The target is an amidoligase family protein from Ruminococcus bicirculans.

Target sequence: MSSNFDGIKTRKFGIEIEMTGLTRSQAAKAMANVLDGRVEHEGGSYDKYIVTDSKNRKWAIVYDGSINCYNANGDSASKSYSVEMNSPVLEYEDIPLLQEVVRALRRAGGVTGPRYCAGTHIHISADDYTPQQIRNLVNIFASKEDFLWD

Starting nanobody, numbered sequentially along the chain: EVQLVESGGGLVQPGGSLRLSCAASGVTGYVIERGWFRQAPGKGREFVATHKGLFFGERTNYADSVKGRFTISRDNAGNSVYLQMNSLRAEDTAVYYCLFLVSRGYDPVVWYEYWGQGTQVTVSS

This is the structural model for those sequences.
């Protein structure tokens, strides 16, 4: 068997990370540093920031009205501190890059958890992920979320 | 062209209920998110509730001020979104706008925003 192009085409997921503790502008800048990208502030009703990575994929930082917002000092804050990161469509091989993005957001002040109504959501759209690959994805993101909560 | 039409607003006494509807036509892409925002006189537009699309697990989210009182839902086709509003209070008085975020293709971060013209909800005290 000389090709598995069908497997490559269907190995995709996306992630949505809700957080507070920093502003959307600060989050976009932290993410851009990891992605070696420029921040483009598109605005709109969700005050969207876009960072384009080296594979020309777009990562977004947007407003999320459901987040319970706090500033860097841990005090209750305005919705300027409502931050949701939406990844582009990613492949399993992108997980190390995603981990670096998450670390940068945490270092910049990002906090998640039930107190903030801020969670992490993984979207798996490919039928040809093995059960082990799915478990690995879930474990990696659960581990990062648990670390941030500690 | 995507068009959104809200209905179901009106005048209601405190503690009453209303059900808002938003019917979408002309949707030709994947719907990333359906939601409701509101704007009271002299205030900025404020988030009320969202119903995410299938790609995002169809999660629902609510503003703290409406949790337990309001319920967002959709029809099976996903071309309509509803807001059941119970235990209404004077501070719920606003123009309510529905929102659809529609992607071009399957990119979860590249979308168009479509808004309805709004429906007035008045809760008399």
């Amino acid at each position: 068997m000389s090709s598995n192009f069908d497997g490559i085409k269907t190995r995709k997921f996306g992630i949505e990370i809700e957080m507070t503790g920093l502003t959307r502008s600060q989050a976009a800048k932290a993410m851009a540093n990891v992605l070696d990208g420029r921040v483009e502030h598109e605005g709109g009703s969700y005050d969207k920031y876009i960072v384009t990575d080296s594979k020309n994929r777009k990562w977004a930082i947007v407003y999320d009205g459901s987040i319970n917002c706090y500033n860097a000092n841990g005090d209750s804050a305005s919705k300027s501190y409502s931050v949701e990161m939406n990844s582009p469509v990613l492949e399993y091989e992108d997980i190390p890059l995603l981990q670096e993005v998450v670390r940068a957001l945490r270092r910049a002040g990002g906090v998640t958890g039930p107190r903030y109504c801020a969670g992490t959501h993984i979207h798996i759209s490919a039928d040809d992920y093995t059960p082990q690959q799915i478990r690995n994805l879930v474990n990696i993101f659960a581990s990062k979320e648990d670390f941030l909560w500690d | 062209e995507v068009q959104l039409v809200e209905s179901g607003g009106g005048l209601v006494q405190p503690g009453g209920s209303l059900r808002l509807s938003c019917a979408a036509s002309g949707v030709t892409g994947y719907v990333i998110e359906r939601g409701w925002f509101r704007q009271a006189p002299g205030k900025g537009r404020e988030f009320v509730a969202t119903h995410k699309g299938l790609f995002f697990g169809e999660r629902t989210n609510y503003a703290d001020s409406v949790k337990g009182r309001f319920t967002i839902s959709r029809d099976n086709a996903g071309n309509s979104v509803y807001l059941q509003m119970n235990s209404l209070r004077a501070e719920d008085t606003a123009v309510y706008y529905c929102l659809f975020l529609v992607s071009r293709g399957y990119d979860p971060v590249v979308w168009y925003e479509y808004w309805g013209q709004g429906t007035q909800v008045t809760v008399s005290s």

Every structure and outcome here is a computer model's prediction, not something measured at the bench.

## Positions 56 and 109

The binder's Phe56, in CDR2, rests against target Glu16 and His123. Its Val109, in CDR3, makes a backbone hydrogen bond to target Lys48 and touches Lys58, Ala60 and Asn86. Is tryptophan in place of Phe56, with tyrosine in place of Val109, good or bad for binding?

Very bad, the model predicts, and it finds no reliable pose. Both swaps add bulk, so crowding is plausible, but neither can be blamed individually.

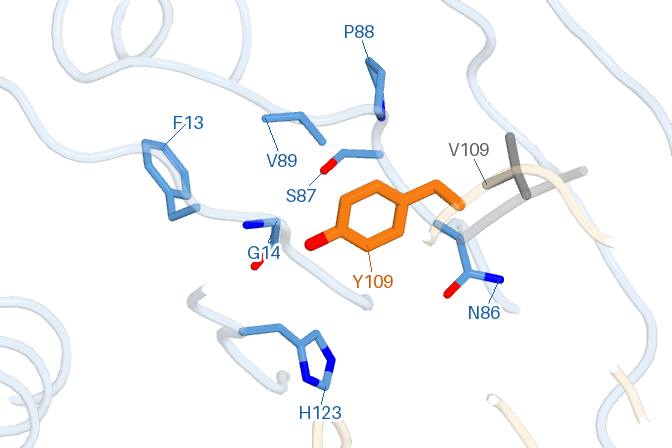
Tyrosine in place of Val109 near target Asn86, Ser87 and Pro88, with the old side chain gray, the new one orange and the target blue. The close-ups each come from a single predicted structure, whose polar contacts are dashed; the description keeps to bonds found in a majority of the models.

## Leucine at 113

The binder's Glu113, in CDR3, hydrogen-bonds to the backbone and side chain of target Ser45. With leucine in its place, is predicted binding tighter, looser or the same?

Much looser, with no convincing arrangement of the partners. Leucine's side chain cannot hydrogen-bond, which probably costs the binder its hold on this loop.

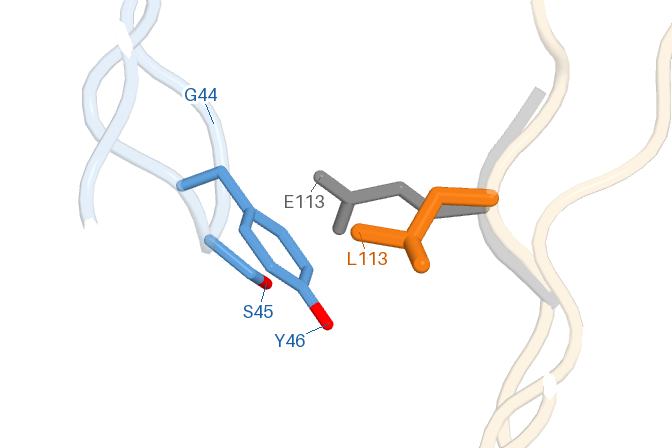
Leucine in place of Glu113, overlaid on the parent's pose beside target Gly44, Ser45 and Tyr46.

## Proline at 109

Does proline in place of the binder's Val109, whose backbone bonds to target Lys48, strengthen or weaken the complex?

It weakens the modelled complex greatly, leaving the docking uncertain. Proline lacks an amide hydrogen and restricts the backbone, and either feature could disrupt that bond.

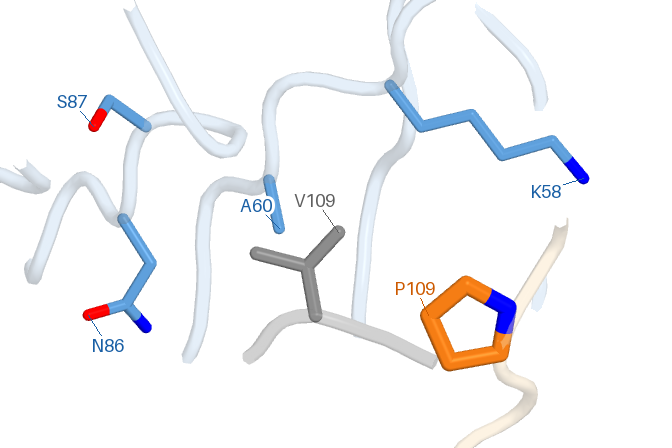
Proline in place of Val109, overlaid on the parent's pose near target Lys58, Ala60 and Asn86.

## Proline at 55

The binder's Phe55, in CDR2, lies against target His123 and bonds to it through the backbone. Is proline in its place good or bad for binding?

Neither, by prediction. Pro55 touches target Ile124 instead, and the binder's Phe56 picks up Ile122. Binder Trp111 loses target Val62, and Trp115 its bond to Ser45. The new contacts may offset the losses, but the parent stays.

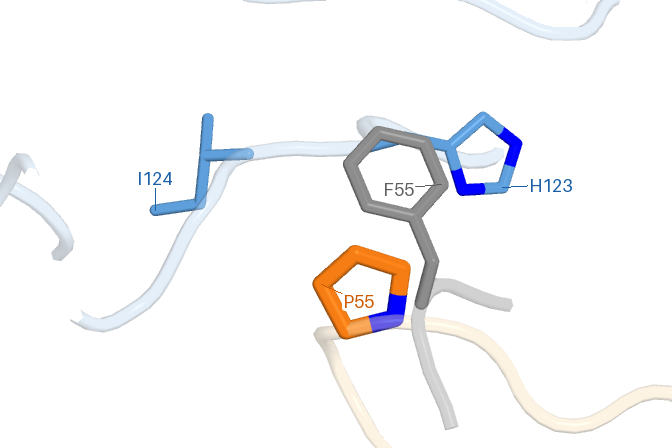
Proline in place of Phe55 near target His123 and Ile124, with the parent overlaid on the new pose.

## Lysine at 59

The binder's Arg59, in CDR2, forms salt bridges with target Glu16 and Glu18, and hydrogen-bonds and packs with His121. Should we expect tighter, looser or unchanged binding with lysine in its place?

Far looser, and the model cannot place the binder dependably. Lysine keeps the charge, so arginine's reach and its flat, hydrogen-bonding tip probably matter too.

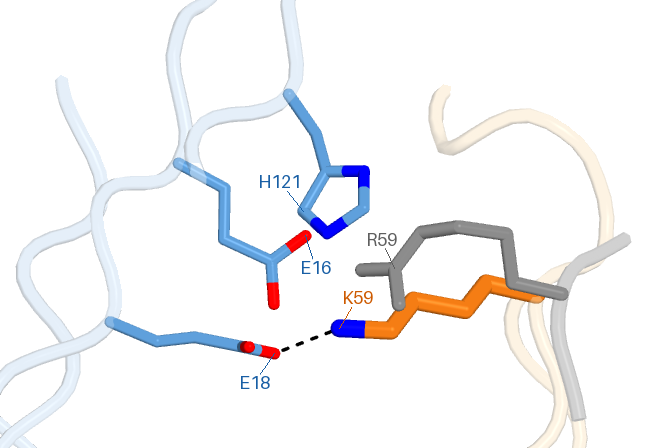
Lysine in place of Arg59, with target Glu16, Glu18 and His121.

## Aspartate at 101

The binder's Leu101, in CDR3, sits against the ring of target Tyr46. Does aspartate in its place strengthen or weaken the complex?

It sharply weakens the predicted complex, and no credible pose emerges. Burying a short, charged side chain against that ring is likely costly.

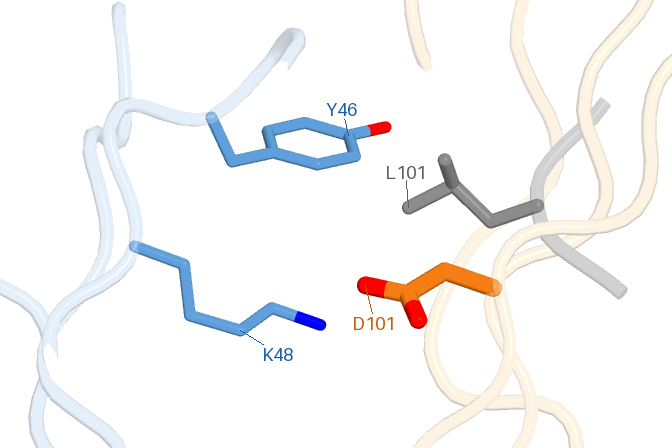
Aspartate in place of Leu101, with target Tyr46 and Lys48.

## Positions 56 and 111

Binder Phe56 touches target Glu16 and His123, while Trp111, in CDR3, covers target Tyr46, Lys48 and Val62. Is tyrosine in place of Phe56, with glycine in place of Trp111, good or bad for binding?

Very bad in the prediction, which gives no trustworthy pose. Removing tryptophan's broad surface is the natural suspect, though this mutant cannot separate the swaps.

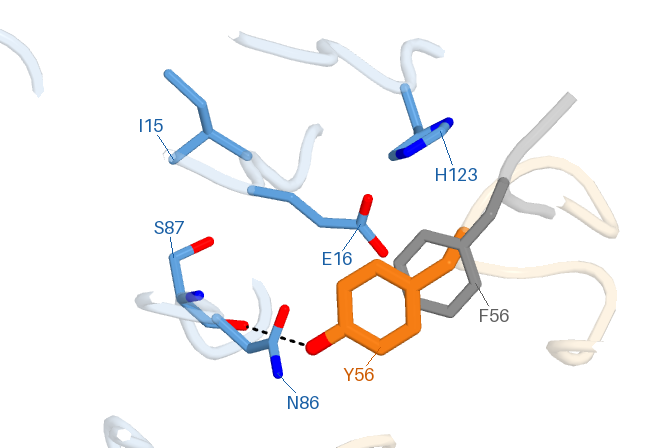
Tyrosine in place of Phe56, with target Glu16, Asn86 and His123.

## Tyrosine at 113

What is the verdict on tyrosine in place of the binder's Glu113, the hydrogen-bond partner of target Ser45: tighter, looser or the same?

Much looser, as computed, with the binder's position unresolved. Tyrosine can hydrogen-bond, yet it fares as poorly as leucine, suggesting that this loop needs a carboxylate's shape or charge.

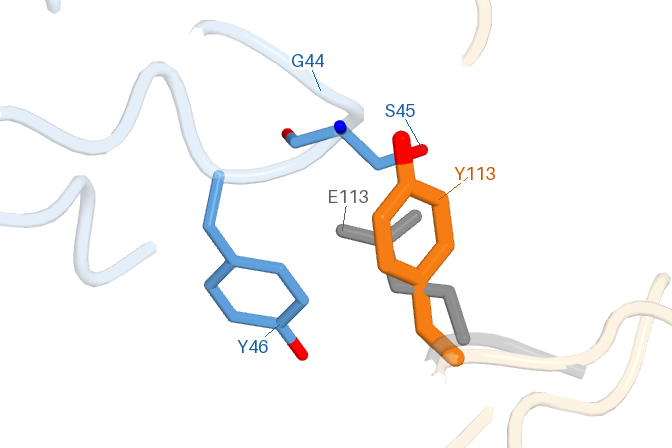
Tyrosine in place of Glu113, overlaid on the parent's pose beside target Gly44, Ser45 and Tyr46.

## Positions 56 and 113

Binder Phe56 contacts target Glu16 and His123, and Glu113 holds target Ser45. Does glycine in place of Phe56, with tyrosine in place of Glu113, strengthen or weaken the complex?

It is predicted to weaken it severely, again without a reliable pose. Tyr113 does that by itself, so we learn little about the glycine.

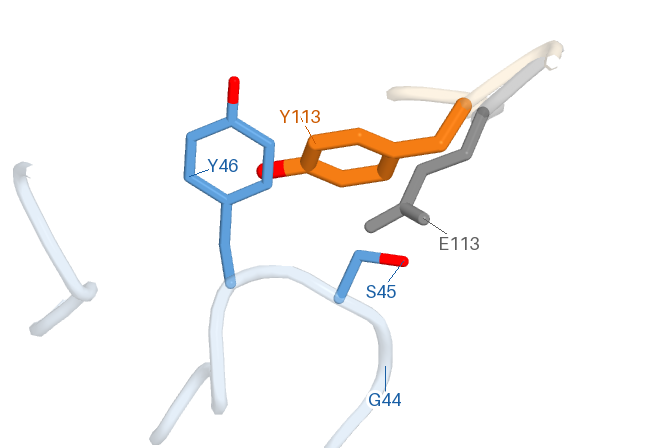
The Tyr113 swap from this double mutant, overlaid on the parent's pose near target Ser45 and Tyr46.

## Leucine at 56

Is leucine in place of the binder's Phe56, against target Glu16 and His123, good or bad for binding?

Neither: the prediction hardly changes, and the parent stays. Binder Leu56 and Phe55 now touch target Ile124, and Leu54 reaches His123, while Trp115 loses its bond to Ser45. This CDR2 stretch seems able to rearrange its hydrophobic contacts without a ring at 56.

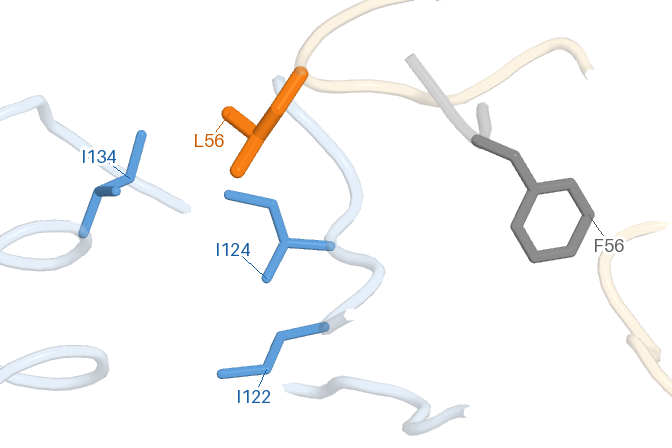
Leucine in place of Phe56 near target Ile122, Ile124 and Ile134, with the parent overlaid on the new pose.

## Tryptophan at 101

With tryptophan in place of the binder's Leu101, which leans on target Tyr46, is binding tighter, looser or the same?

Far looser by prediction, with no convincing docking. Tryptophan is hydrophobic too, but probably too large for this space.

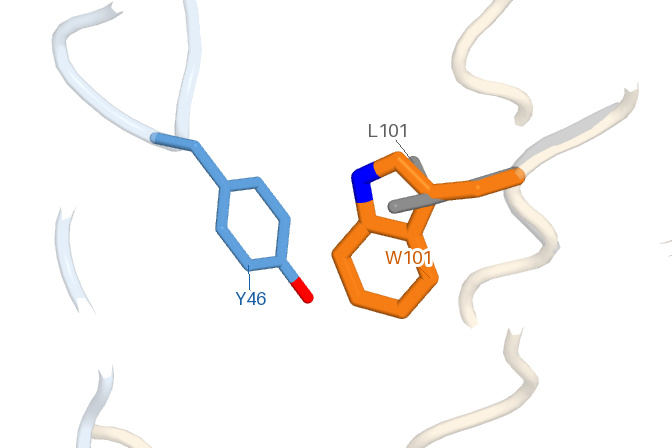
Tryptophan in place of Leu101, overlaid on the parent's pose beside target Tyr46.

## Arginine at 33

The binder's Glu33, in CDR1, touches and hydrogen-bonds to target Tyr46. Does arginine in its place strengthen or weaken the complex?

It strengthens the predicted complex, and this mutant becomes the parent. Arg33 forms a salt bridge with target Glu84, so reversing the charge probably suits this acidic neighborhood. The binder's Thr50 now hydrogen-bonds to Tyr46, while Phe37 gains contact with target Ser45 and Val109 with Ile50. Binder Leu99 loses Tyr46, and Trp115 its bond to Ser45.

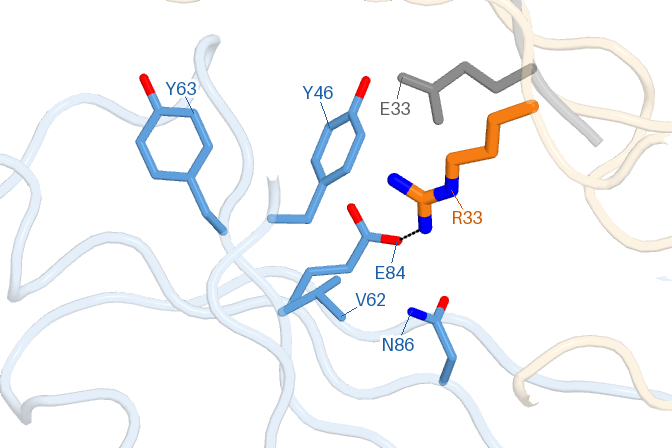
Arginine in place of Glu33, with target Tyr46, Val62 and Glu84.

## Valine at 108

The binder's Pro108, in CDR3, only grazes target Ser87 and Pro88. Is valine in its place good or bad for binding?

Bad, the model says. Val108 makes no lasting contact, and its neighbor Val109 loses target Ile50. Proline may help position the loop in this parent.

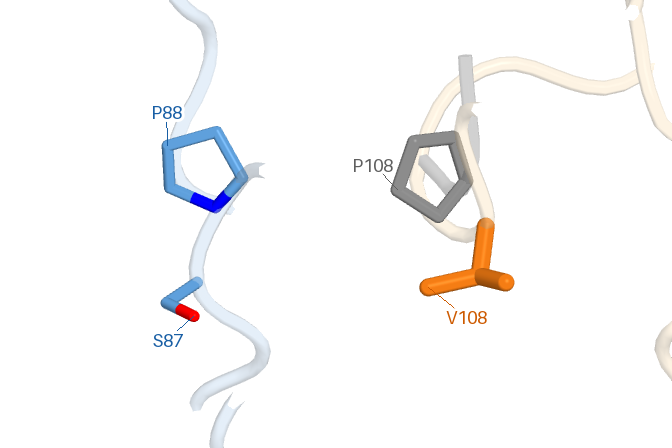
Valine in place of Pro108, with target Ser87 and Pro88.

## Isoleucine at 101

Does isoleucine in place of the binder's Leu101, against target Tyr46, make binding tighter, looser or no different?

Looser, as modelled. Ile101 still touches Tyr46 and binder Leu99 rejoins it, but Val109 loses target Ile50. Alongside the aspartate and tryptophan results, this suggests that leucine's particular shape matters.

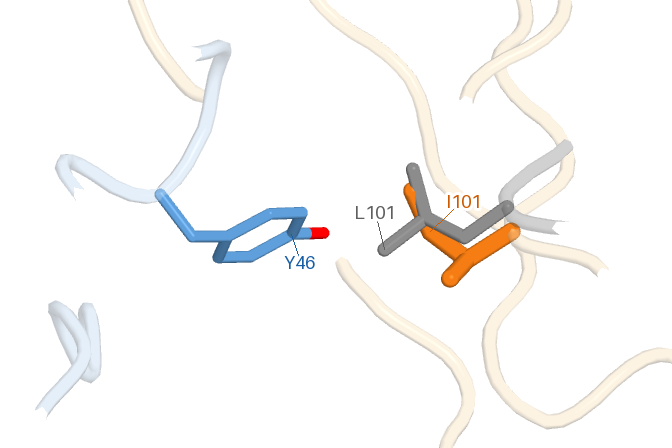
Isoleucine in place of Leu101, with target Tyr46.

## Aspartate at 50

The binder's Thr50, in CDR2, hydrogen-bonds to target Tyr46. Does aspartate in its place strengthen or weaken the complex?

It strengthens it in the prediction, so Asp50 joins Arg33 in the parent. It keeps the hydrogen bond and also packs against Tyr46. A carboxylate is a good acceptor for a tyrosine hydroxyl, which may explain the gain.

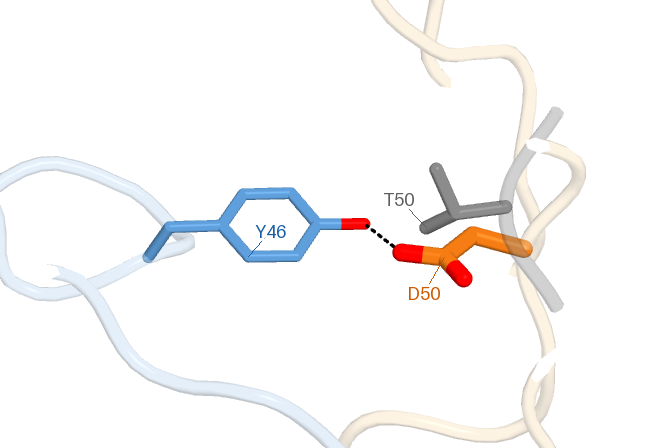
Aspartate in place of Thr50, with target Tyr46.

## Isoleucine at 59

In this parent, binder Arg59 pairs with target Glu16, and hydrogen-bonds and packs with His121. Is isoleucine in its place good or bad for binding?

Very bad, by prediction. Ile59 still touches His121 but makes no polar bonds. Binder Phe55 loses its backbone bond to target His123 and meets Ile124, while Leu54 reaches His123. As lysine hinted, this site seems to need arginine's charge and geometry together.

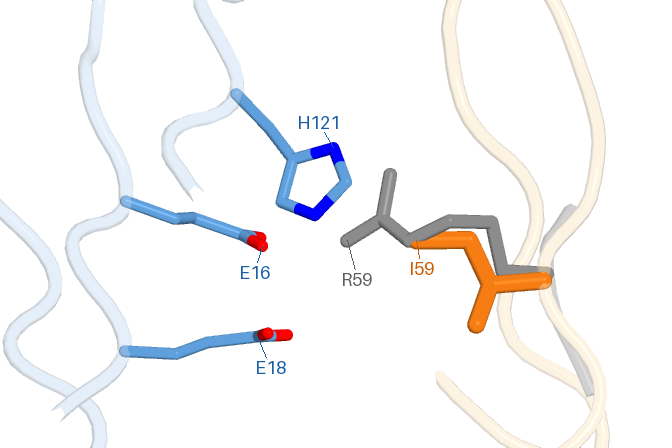
Isoleucine in place of Arg59, with target Glu16, Glu18 and His121.

## Glutamate at 107

The binder's Asp107, in CDR3, just brushes target Lys58. With glutamate in its place, is binding tighter, looser or the same?

About the same in the model, so the parent stays. Glu107 only skims target Asn56 and Lys58, and binder Asp50 stops packing against Tyr46. Position 107 is probably too peripheral for the extra length to count.

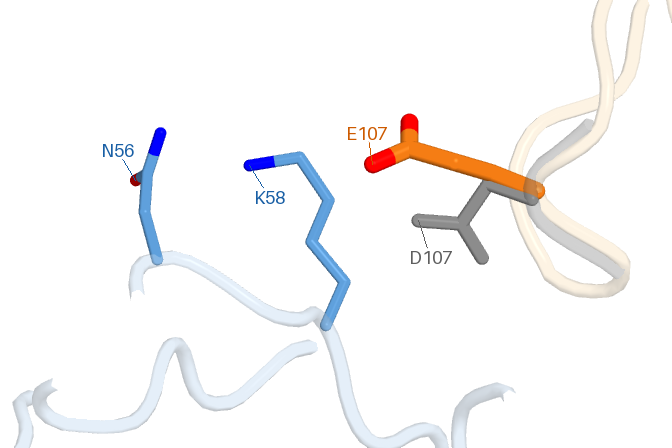
Glutamate in place of Asp107, with target Asn56 and Lys58.

## Positions 108 and 109

Binder Pro108 lightly touches target Ser87 and Val89. Val109 bonds through its backbone to target Lys48 and contacts Ile50, Lys58, Ala60 and Asn86. Does valine in place of Pro108, with asparagine in place of Val109, strengthen or weaken the complex?

It strengthens the computed complex, and both swaps are kept. Val108 has no persistent contact. Asn109 retains the Lys48 bond and Ala60 contact, and adds hydrogen bonds to the backbone of target Lys58, Asn86 and Ser87. Those bonds are a plausible explanation, especially as Val108 alone hurt an earlier parent, but asparagine is never tested by itself.

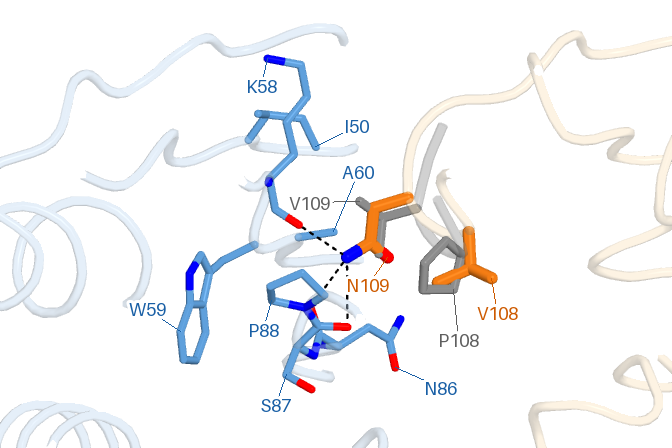
Asparagine in place of Val109 and valine in place of Pro108, with target Lys58, Ala60, Asn86 and Ser87.

## What the target wants

The best design carries Arg33, Asp50, Val108 and Asn109. It is predicted to bind far better than the starting nanobody, with a confidently modelled interface.

Its sequence: EVQLVESGGGLVQPGGSLRLSCAASGVTGYVIRRGWFRQAPGKGREFVADHKGLFFGERTNYADSVKGRFTISRDNAGNSVYLQMNSLRAEDTAVYYCLFLVSRGYDVNVWYEYWGQGTQVTVSS

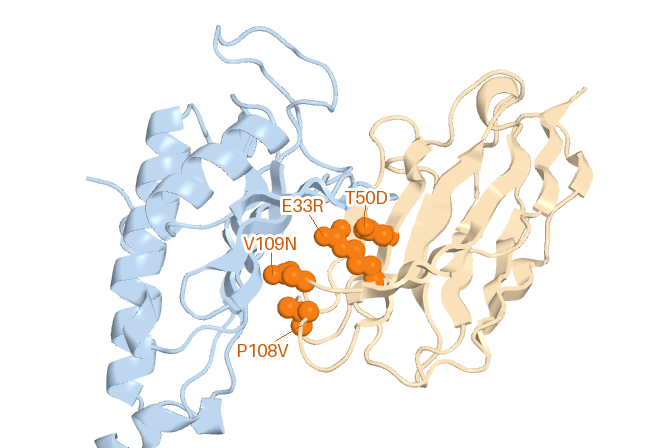
The final complex, with the target pale blue, the binder pale orange and the changed side chains as orange spheres.

The predictions favor positive charge facing the target's acidic patch: binder Arg33 at Glu84, Arg59 at Glu16 and His121, and the untested Lys52 at Glu16, Asp64 and Glu84. Around target Tyr46, they favor a hydrogen-bond acceptor, Asp50, and close packing from Leu101, with framework Phe37 and Phe47 alongside. Binder Glu113 holds target Ser45, Trp111 covers Lys48 and Val62, and Asn109, paired with Val108, bonds to the target's backbone.

Binder positions 55, 56 and 107 tolerate the single swaps tried there. The predictions argue against lysine or isoleucine at 59, leucine or tyrosine at 113, proline at 109, valine at 108 on its own, and a charged, bulkier or differently branched side chain at 101.